The target is ribosome-binding factor A from the Terrabacteria group: MSNIKTERISDALIEQISYIIANEVKNGNIKFVTITDVKVSSDLSYAKVYFTVLDESKINETTKALKEASGFIRHELRDRVDIRQIPELTFVYDESIKHAQKIEDIIDKLHEEGK

The starting antibody Fv, with its heavy (HC) and light (LC) chains each numbered sequentially: VH: QVQLVQSGAEVKKPGASVKVSCKAFGYTFTIFYIHWVRQAPGQGLEWVGWIMPRIGLTNYAQKFQGRVTMTRDTSISTAYMELSRLRSDDTAVYYCARAFLPNSPLDIWGQGTMVTVSS VL: DIQMTQSPSSVSASVGDRVTIACRASESVDYDLNWYQQRPGKAPQLLIYAASKLHSGVPSRFSGSGSGTDFTLTINSLQPEDFATYYCQQSSYSGSTFGGGTKLEIK

A model of the two together, with the target as the first chain:
Amino acid sequence: MSNIKTERISDALIEQISYIIANEVKNGNIKFVTITDVKVSSDLSYAKVYFTVLDESKINETTKALKEASGFIRHELRDRVDIRQIPELTFVYDESIKHAQKIEDIIDKLHEEGK
Amino acid sequence: QVQLVQSGAEVKKPGASVKVSCKAFGYTFTIFYIHWVRQAPGQGLEWVGWIMPRIGLTNYAQKFQGRVTMTRDTSISTAYMELSRLRSDDTAVYYCARAFLPNSPLDIWGQGTMVTVSS
Amino acid sequence: DIQMTQSPSSVSASVGDRVTIACRASESVDYDLNWYQQRPGKAPQLLIYAASKLHSGVPSRFSGSGSGTDFTLTINSLQPEDFATYYCQQSSYSGSTFGGGTKLEIK
Repeated sequence: MSNIKTERISDALIEQISYIIANEVKNGNIKFVTITDVKVSSDLSYAKVYFTVLDESKINETTKALKEASGFIRHELRDRVDIRQIPELTFVYDESIKHAQKIEDIIDKLHEEGK
Repeated sequence: QVQLVQSGAEVKKPGASVKVSCKAFGYTFTIFYIHWVRQAPGQGLEWVGWIMPRIGLTNYAQKFQGRVTMTRDTSISTAYMELSRLRSDDTAVYYCARAFLPNSPLDIWGQGTMVTVSS
Repeated sequence: DIQMTQSPSSVSASVGDRVTIACRASESVDYDLNWYQQRPGKAPQLLIYAASKLHSGVPSRFSGSGSGTDFTLTINSLQPEDFATYYCQQSSYSGSTFGGGTKLEIK
């Protein structure tokens, strides 16, 4: 049931994970990460955290860095979200954003060549 | 082409409200923050606040807290800034601009919307 | 609020000159410092981000340096199109602040 409670939890996680990455994580490889969605299991045991990056060439490196930071991020969430259990976090590159960025790059290249 | 297109100039009387729109083109609206920045005639840039379009989260400069409301409609890729209880010193060009993160640079700016407040 | 102090407020220079503009933050902003150029009647445009990185399409005569509280924008060999107002900006999750601007005028 994709209900109001699950949506509220997902929104809270988007907000707080975004904050933690921007302000609390010291790894420069993940400071340029935007959280695009969070999908939480109904029992709150796990969450998929979708993200994108400015530099497409950094996807694999960033995914690895986020995985390594997931324990720290989960720990920081304990004091920031009001839920009974902080889910385990799996960071997933948002493939829909990669597709959109590719189209935009092609358009920019065409405009540059048209000059 | 990535661009932000803002609504047209507004003339208002003191005490009124104004709502400026900012429509995004050429990119996924929900993955960038939208900032609002104003510039009074002959003056510098002043940050008003940002909105996270994905969930509608906002952060306002203290000076504007209680008078500004930022919203968005993701179905039309549009952000809005409403400023209430207008004063003459709110006369300014209001810009929207995007940033990947709140601490990222403002890499694309709208053309600006002149708001004039006069009696 | 972090205050950003720019100096000088204006500078008069000739084509070909080297100009340096300073920006000081009231507390450390690490490398989260950006520079913008605004030509008269136009929206600002990003020049430099993360203190020293040139935005796409920005000529190499522009450079930025600094970290923490003290930052510098340098323009080598001024061109006619560089006569504009320059702003520094710190930005963070909690908010953003612009410097007061430096107007670069033709001598």

Nothing here comes from measurement; every structure and every effect on binding is a prediction.

## Trial 1: HC 100

The change is leucine in place of HC Phe100, a CDR-H3 residue that lies against target Phe32, Val33, Thr34, Thr52, Val53 and Leu54 and hydrogen-bonds to Thr34 through its backbone. Against the start, the prediction is worse. The variant cannot be placed reliably, so contacts offer no explanation. The start remains the current lead.

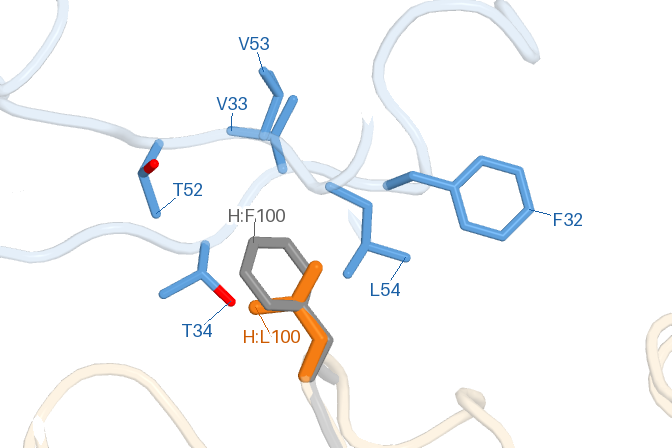
Leucine (new, orange) in place of HC Phe100 (old, gray), overlaid on the earlier pose, with target Phe32 to Thr34 and Thr52 to Leu54 in blue. Only one of the repeated predictions is pictured each time, with dashes for its possible hydrogen bonds; a bond that most other predictions lack is treated as absent in the text.

## Trial 2: HC 54 and 101

Lysine goes in place of HC Arg54, and serine in place of HC Leu101. The CDR-H2 arginine salt-bridges target Asp37, touches Thr36 and bonds to its backbone; the CDR-H3 leucine rests on target Phe32.

The pair greatly improves predicted affinity and becomes the current lead. Lysine lies against target Ile14 and Asp37, while serine only grazes Lys31 to Val33. HC Ile31 gains a backbone hydrogen bond to target Thr34, and HC Pro102 and Ser104 reach target Ala22 and Phe32, respectively. A smaller residue may let CDR-H3 settle, but neither change can be credited alone.

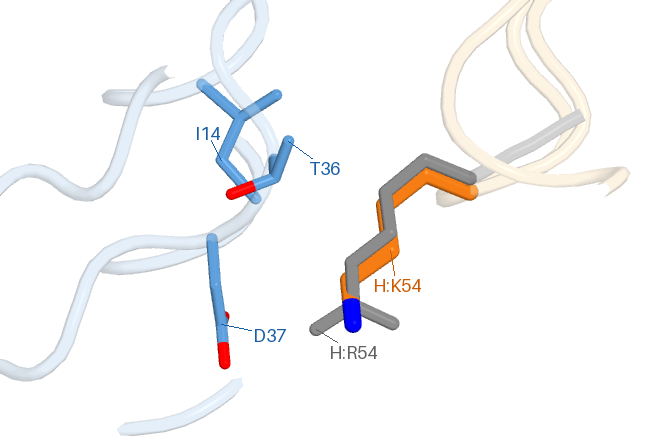
Lysine in place of HC Arg54, with target Ile14, Thr36 and Asp37.

## Trial 3: HC 100 and LC 31

This trial puts isoleucine in place of HC Phe100, which covers the patch around target Thr34, and aspartate in place of LC Tyr31, which brushes target Lys31 from CDR-L1.

The modelled interaction gains strength over the current lead, and both changes carry forward. Isoleucine keeps target Phe32, Thr34 and Leu54, and aspartate forms a salt bridge with Lys31. HC Met52 picks up target Ile14, while HC Pro102 leaves target Ala22. The charge pair plausibly helps, though its share is not isolated.

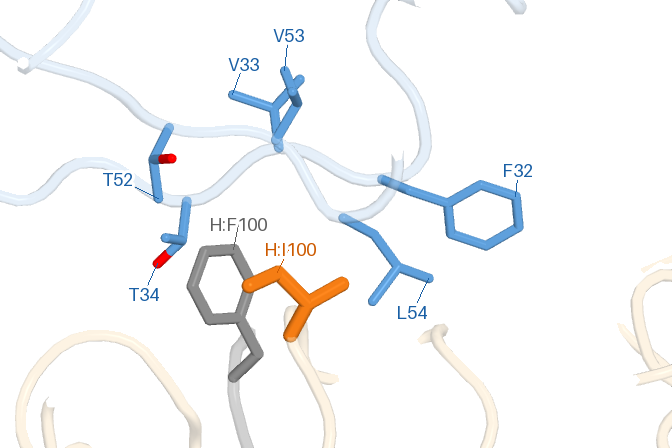
Isoleucine in place of HC Phe100, with target Phe32 to Thr34 and Thr52 to Leu54.

## Trial 4: HC 104

Leucine goes in place of HC Ser104, which sits against target Phe32. The model expects binding to fall sharply. Leucine still meets that ring, but the pose shifts. HC Phe32 loses target Leu54, HC Lys54 loses the bond it makes to the target Thr36 backbone in the current lead, and the bond to target Thr34 passes from HC Ile31 to HC Ile100. There is probably too little room for leucine.

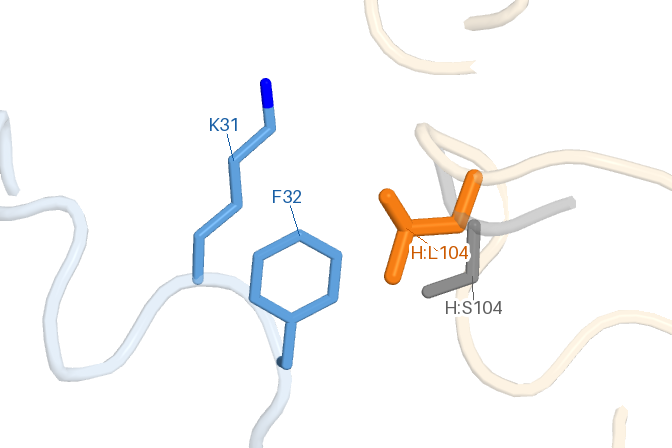
Leucine in place of HC Ser104, with target Lys31 and Phe32.

## Trial 5: HC 32 and 100

The changes are leucine in place of HC Phe32 in CDR-H1 and phenylalanine in place of HC Ile100. Both old residues touch target Leu54, and the isoleucine also meets target Phe32 and Thr34.

The complex is predicted to be looser than with the current lead. The restored ring recovers its broad footprint, but the leucine only skims target Thr34. HC Ile31 loses target Thr52, and HC Lys54 its bond to target Thr36. Wider coverage by the ring apparently fails to offset these losses.

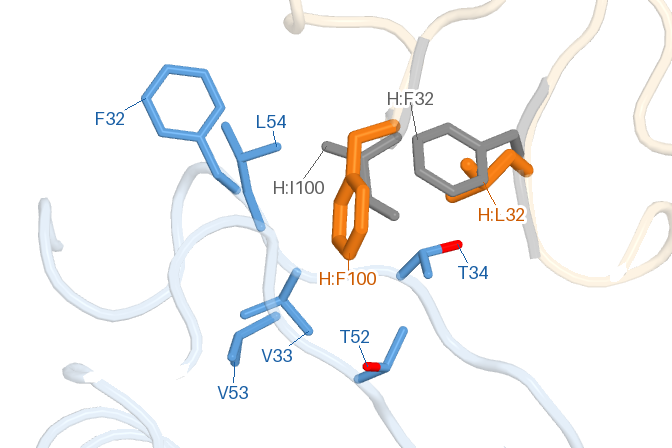
Phenylalanine in place of HC Ile100 and leucine in place of HC Phe32, with target Phe32, Thr34, Thr52 and Leu54.

## Trial 6: HC 54

Leucine goes in place of HC Lys54, which touches target Ile14 and bonds to the Thr36 backbone. Given this change, the binder is expected to bind about the same, so lysine stays. Leucine rests on target Ile14 and Thr36, while HC Ile31 loses its bond to target Thr34. Nonpolar contact seems able to stand in for a positive charge here.

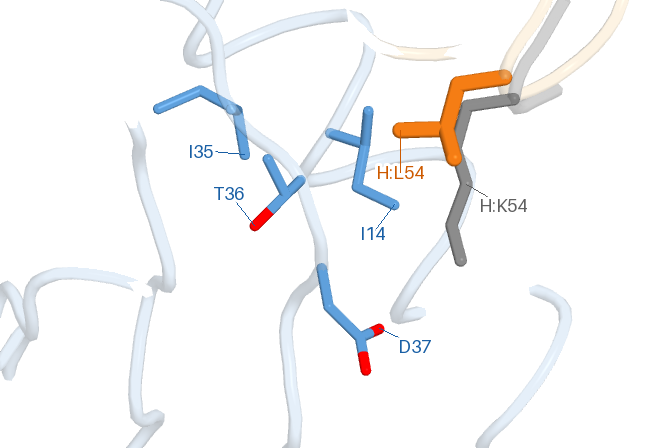
Leucine in place of HC Lys54, with target Ile14 and Ile35 to Asp37.

## Trial 7: HC 101

The change is tyrosine in place of HC Ser101, which lightly touches target Lys31 and Val33. Compared with the current lead, the prediction is far worse. Tyrosine lies on target Phe32 and Val33 and bonds to the Leu54 backbone. HC Ile100 gains a bond to target Thr34, but HC Lys54 loses its own to target Thr36. Despite the added contacts, bulk here probably disturbs how the loops sit.

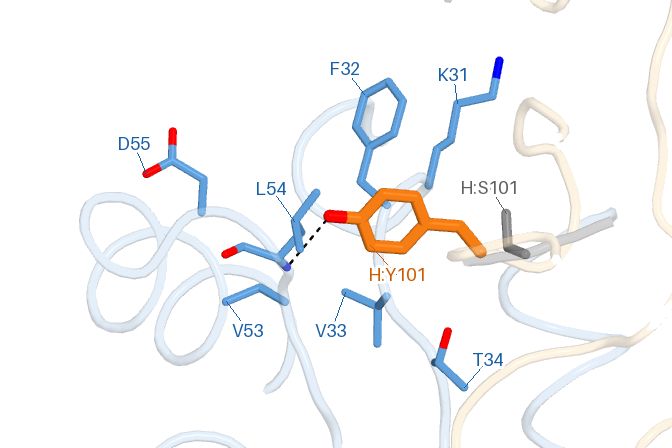
Tyrosine in place of HC Ser101, with target Lys31 to Thr34 and Val53 to Asp55.

## Trial 8: HC 32 and 55

Arginine goes in place of HC Phe32, which contacts target Leu54, and glutamine in place of HC Ile55, which lies on a target helix at Asp11, Ile14 and Glu15.

The pair greatly weakens predicted affinity. Arginine hydrogen-bonds to target Thr52, and glutamine keeps only Ile14. HC Met52 and Lys54 both leave target Ile14, while HC Ile100 trades packing against target Thr34 for a backbone bond and reaches Val53. Lost hydrophobic cover is a likely cause, at either site or both.

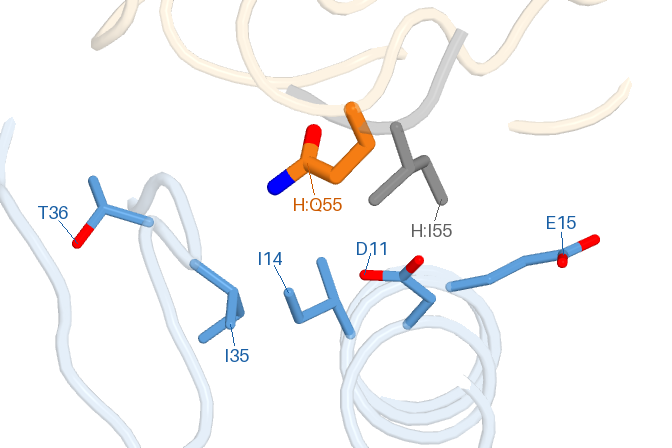
Glutamine in place of HC Ile55, with target Asp11, Ile14 and Glu15.

## Trial 9: HC 55

Now tryptophan goes in place of HC Ile55, on the same patch of target Asp11, Ile14 and Glu15. The modelled interaction loses a great deal of strength against the current lead. No dependable pose emerges, so it is only a guess that the indole is too large to fit against the helix.

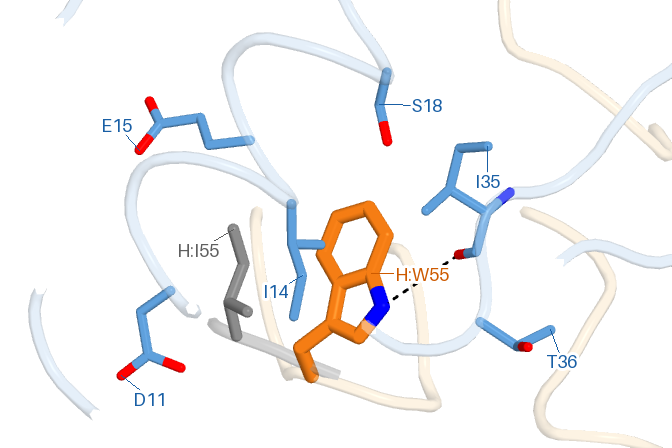
Tryptophan in place of HC Ile55, with target Asp11, Ile14, Glu15 and Ser18.

## Trial 10: HC 103 and 105

This trial puts aspartate in place of HC Asn103 and arginine in place of HC Pro105. Both old residues graze target Phe32, and the asparagine also brushes Ala22 and Lys31.

The model expects binding to drop steeply, and the pose is too uncertain to read contacts from. Removing a rigid proline or adding charges might alter the shape of CDR-H3.

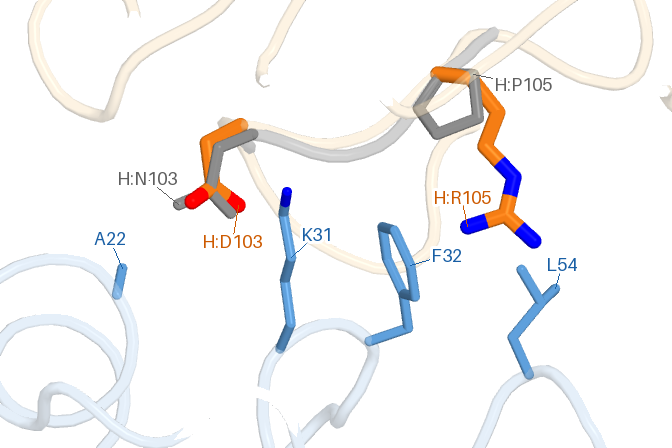
Aspartate in place of HC Asn103 and arginine in place of HC Pro105, overlaid on the earlier pose, with target Ala22, Lys31, Phe32 and Leu54.

## Trial 11: HC 107

Isoleucine goes in place of HC Asp107, which just reaches target Leu54. The predicted complex is looser than with the current lead. Isoleucine's contact is equally slight, but HC Phe32 loses target Leu54 and HC Lys54 its bond to target Thr36. HC Ile100 reaches target Val53 and takes over the Thr34 bond from HC Ile31. The effect looks indirect, perhaps acting through the base of CDR-H3.

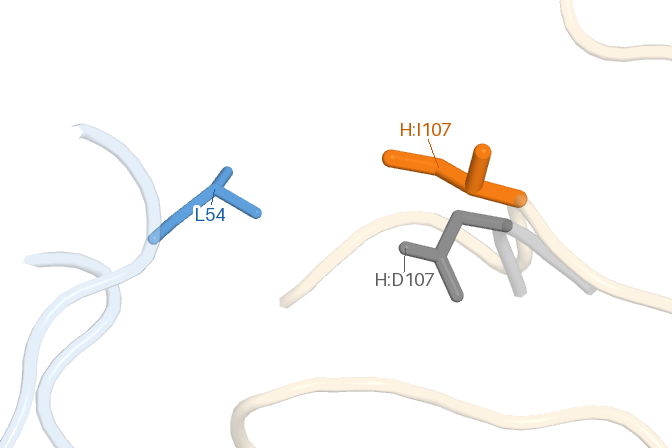
Isoleucine in place of HC Asp107, with target Leu54.

## Trial 12: HC 26 and 54

The changes are leucine in place of HC Gly26, which skims target Glu104 and Asp108, and glutamine in place of HC Lys54, which engages target Ile14 and the Thr36 backbone.

With these, the binder is expected to bind far worse. Leucine only grazes target Glu104. Glutamine touches target Thr36 and keeps the backbone bond, but gives up Ile14. That lost packing or the loss of glycine's flexibility could be responsible; the trial cannot separate them.

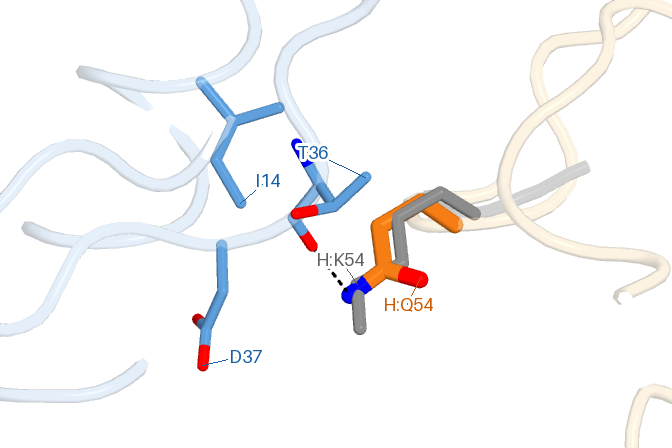
Glutamine in place of HC Lys54, with target Ile14, Thr36 and Asp37.

## Trial 13: LC 93

Tryptophan goes in place of LC Tyr93, a CDR-L3 residue resting on target Tyr19 and Ala22. Set against the current lead, the prediction is better, and the change is kept. Tryptophan holds those contacts and adds target Ser18, although HC Met52 leaves target Ile14. The larger ring probably covers this face of the helix more fully.

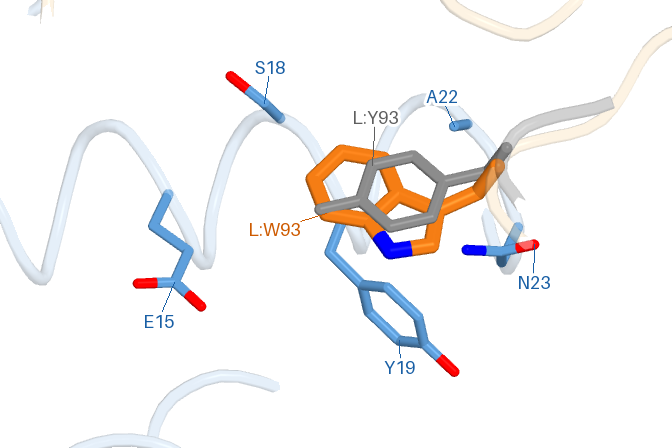
Tryptophan in place of LC Tyr93, with target Ser18, Tyr19 and Ala22.

## Trial 14: LC 31 and 93

This trial puts glutamate in place of LC Asp31, the salt-bridge partner of target Lys31, and leucine in place of LC Trp93, which spans target Ser18, Tyr19 and Ala22.

Predicted affinity weakens greatly. Glutamate hardly reaches target Lys31, leucine meets Tyr19 and Asn23, and HC Ile100 adds target Val53. The salt bridge seems to depend on length as well as charge, and leucine lacks a broad ring. Either could account for the drop.

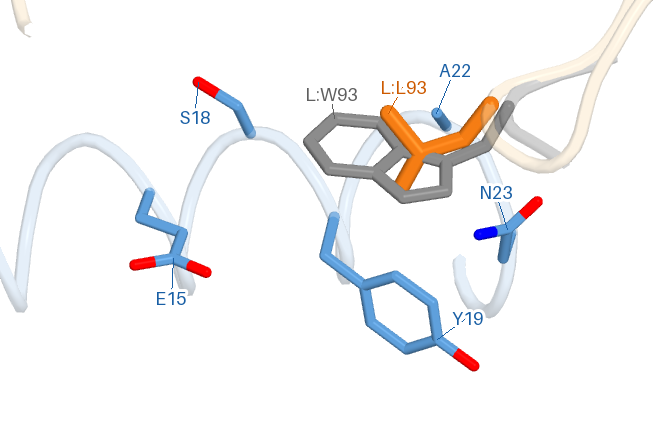
Leucine in place of LC Trp93, with target Ser18, Tyr19, Ala22 and Asn23.

## Trial 15: HC 27 and 104

Lysine goes in place of HC Tyr27, which brushes target Gln101 and Glu104, and leucine in place of HC Ser104, which touches target Phe32.

The modelled interaction is much weaker than the current lead's. Lysine contacts target Gln101 and bonds through its backbone to Glu104, while leucine stays on target Phe32. Despite gains elsewhere, HC Ile31 loses target Thr34 and Thr52, and HC Lys54 its bond to target Thr36. The leucine alone is very costly in trial 4, so it may explain this result too.

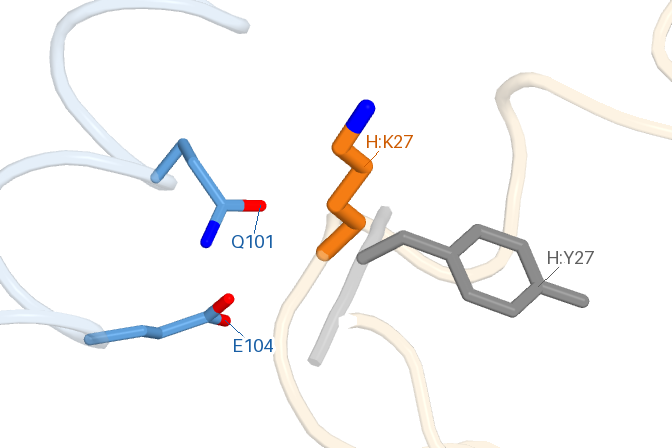
Lysine in place of HC Tyr27, with target Gln101 and Glu104.

## What the predictions favor

The best design is that of trial 13: VH: QVQLVQSGAEVKKPGASVKVSCKAFGYTFTIFYIHWVRQAPGQGLEWVGWIMPKIGLTNYAQKFQGRVTMTRDTSISTAYMELSRLRSDDTAVYYCARAISPNSPLDIWGQGTMVTVSS VL: DIQMTQSPSSVSASVGDRVTIACRASESVDDDLNWYQQRPGKAPQLLIYAASKLHSGVPSRFSGSGSGTDFTLTINSLQPEDFATYYCQQSSWSGSTFGGGTKLEIK

It carries HC Lys54, Ile100 and Ser101 with LC Asp31 and Trp93. Its interface is modelled with confidence, and it is predicted to bind far better than the start.

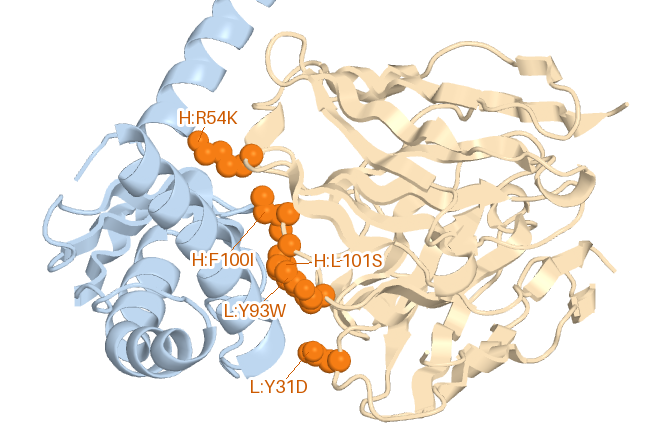
The final complex, with the target pale blue, the binder pale orange and side chains that differ from the start as orange spheres.

On the target's strands and neighboring loops, the predictions favor hydrophobic cover. HC Ile31, Phe32 and Ile100 together contact target Phe32, Thr34, Thr52 and Leu54. Nearby, HC 101 and 104 do best as small serines, and LC Asp31 and Asp32 pair with target Lys31.

Along the target helix from Asp11 to Ala22, they favor a medium-sized hydrophobe at HC 55, a broad aromatic at LC 93, and lysine or leucine at HC 54, both of which reach target Ile14.

They argue against bulk at HC 55, 101 or 104, leucine at HC 100, and isoleucine at HC 107. Paired changes cast less certain doubt on polar residues at HC 32 and 55, charges at HC 103 and 105, and a longer acid at LC 31. A side chain that gains contacts can still lower predicted affinity, so check what the rest of the interface gives up.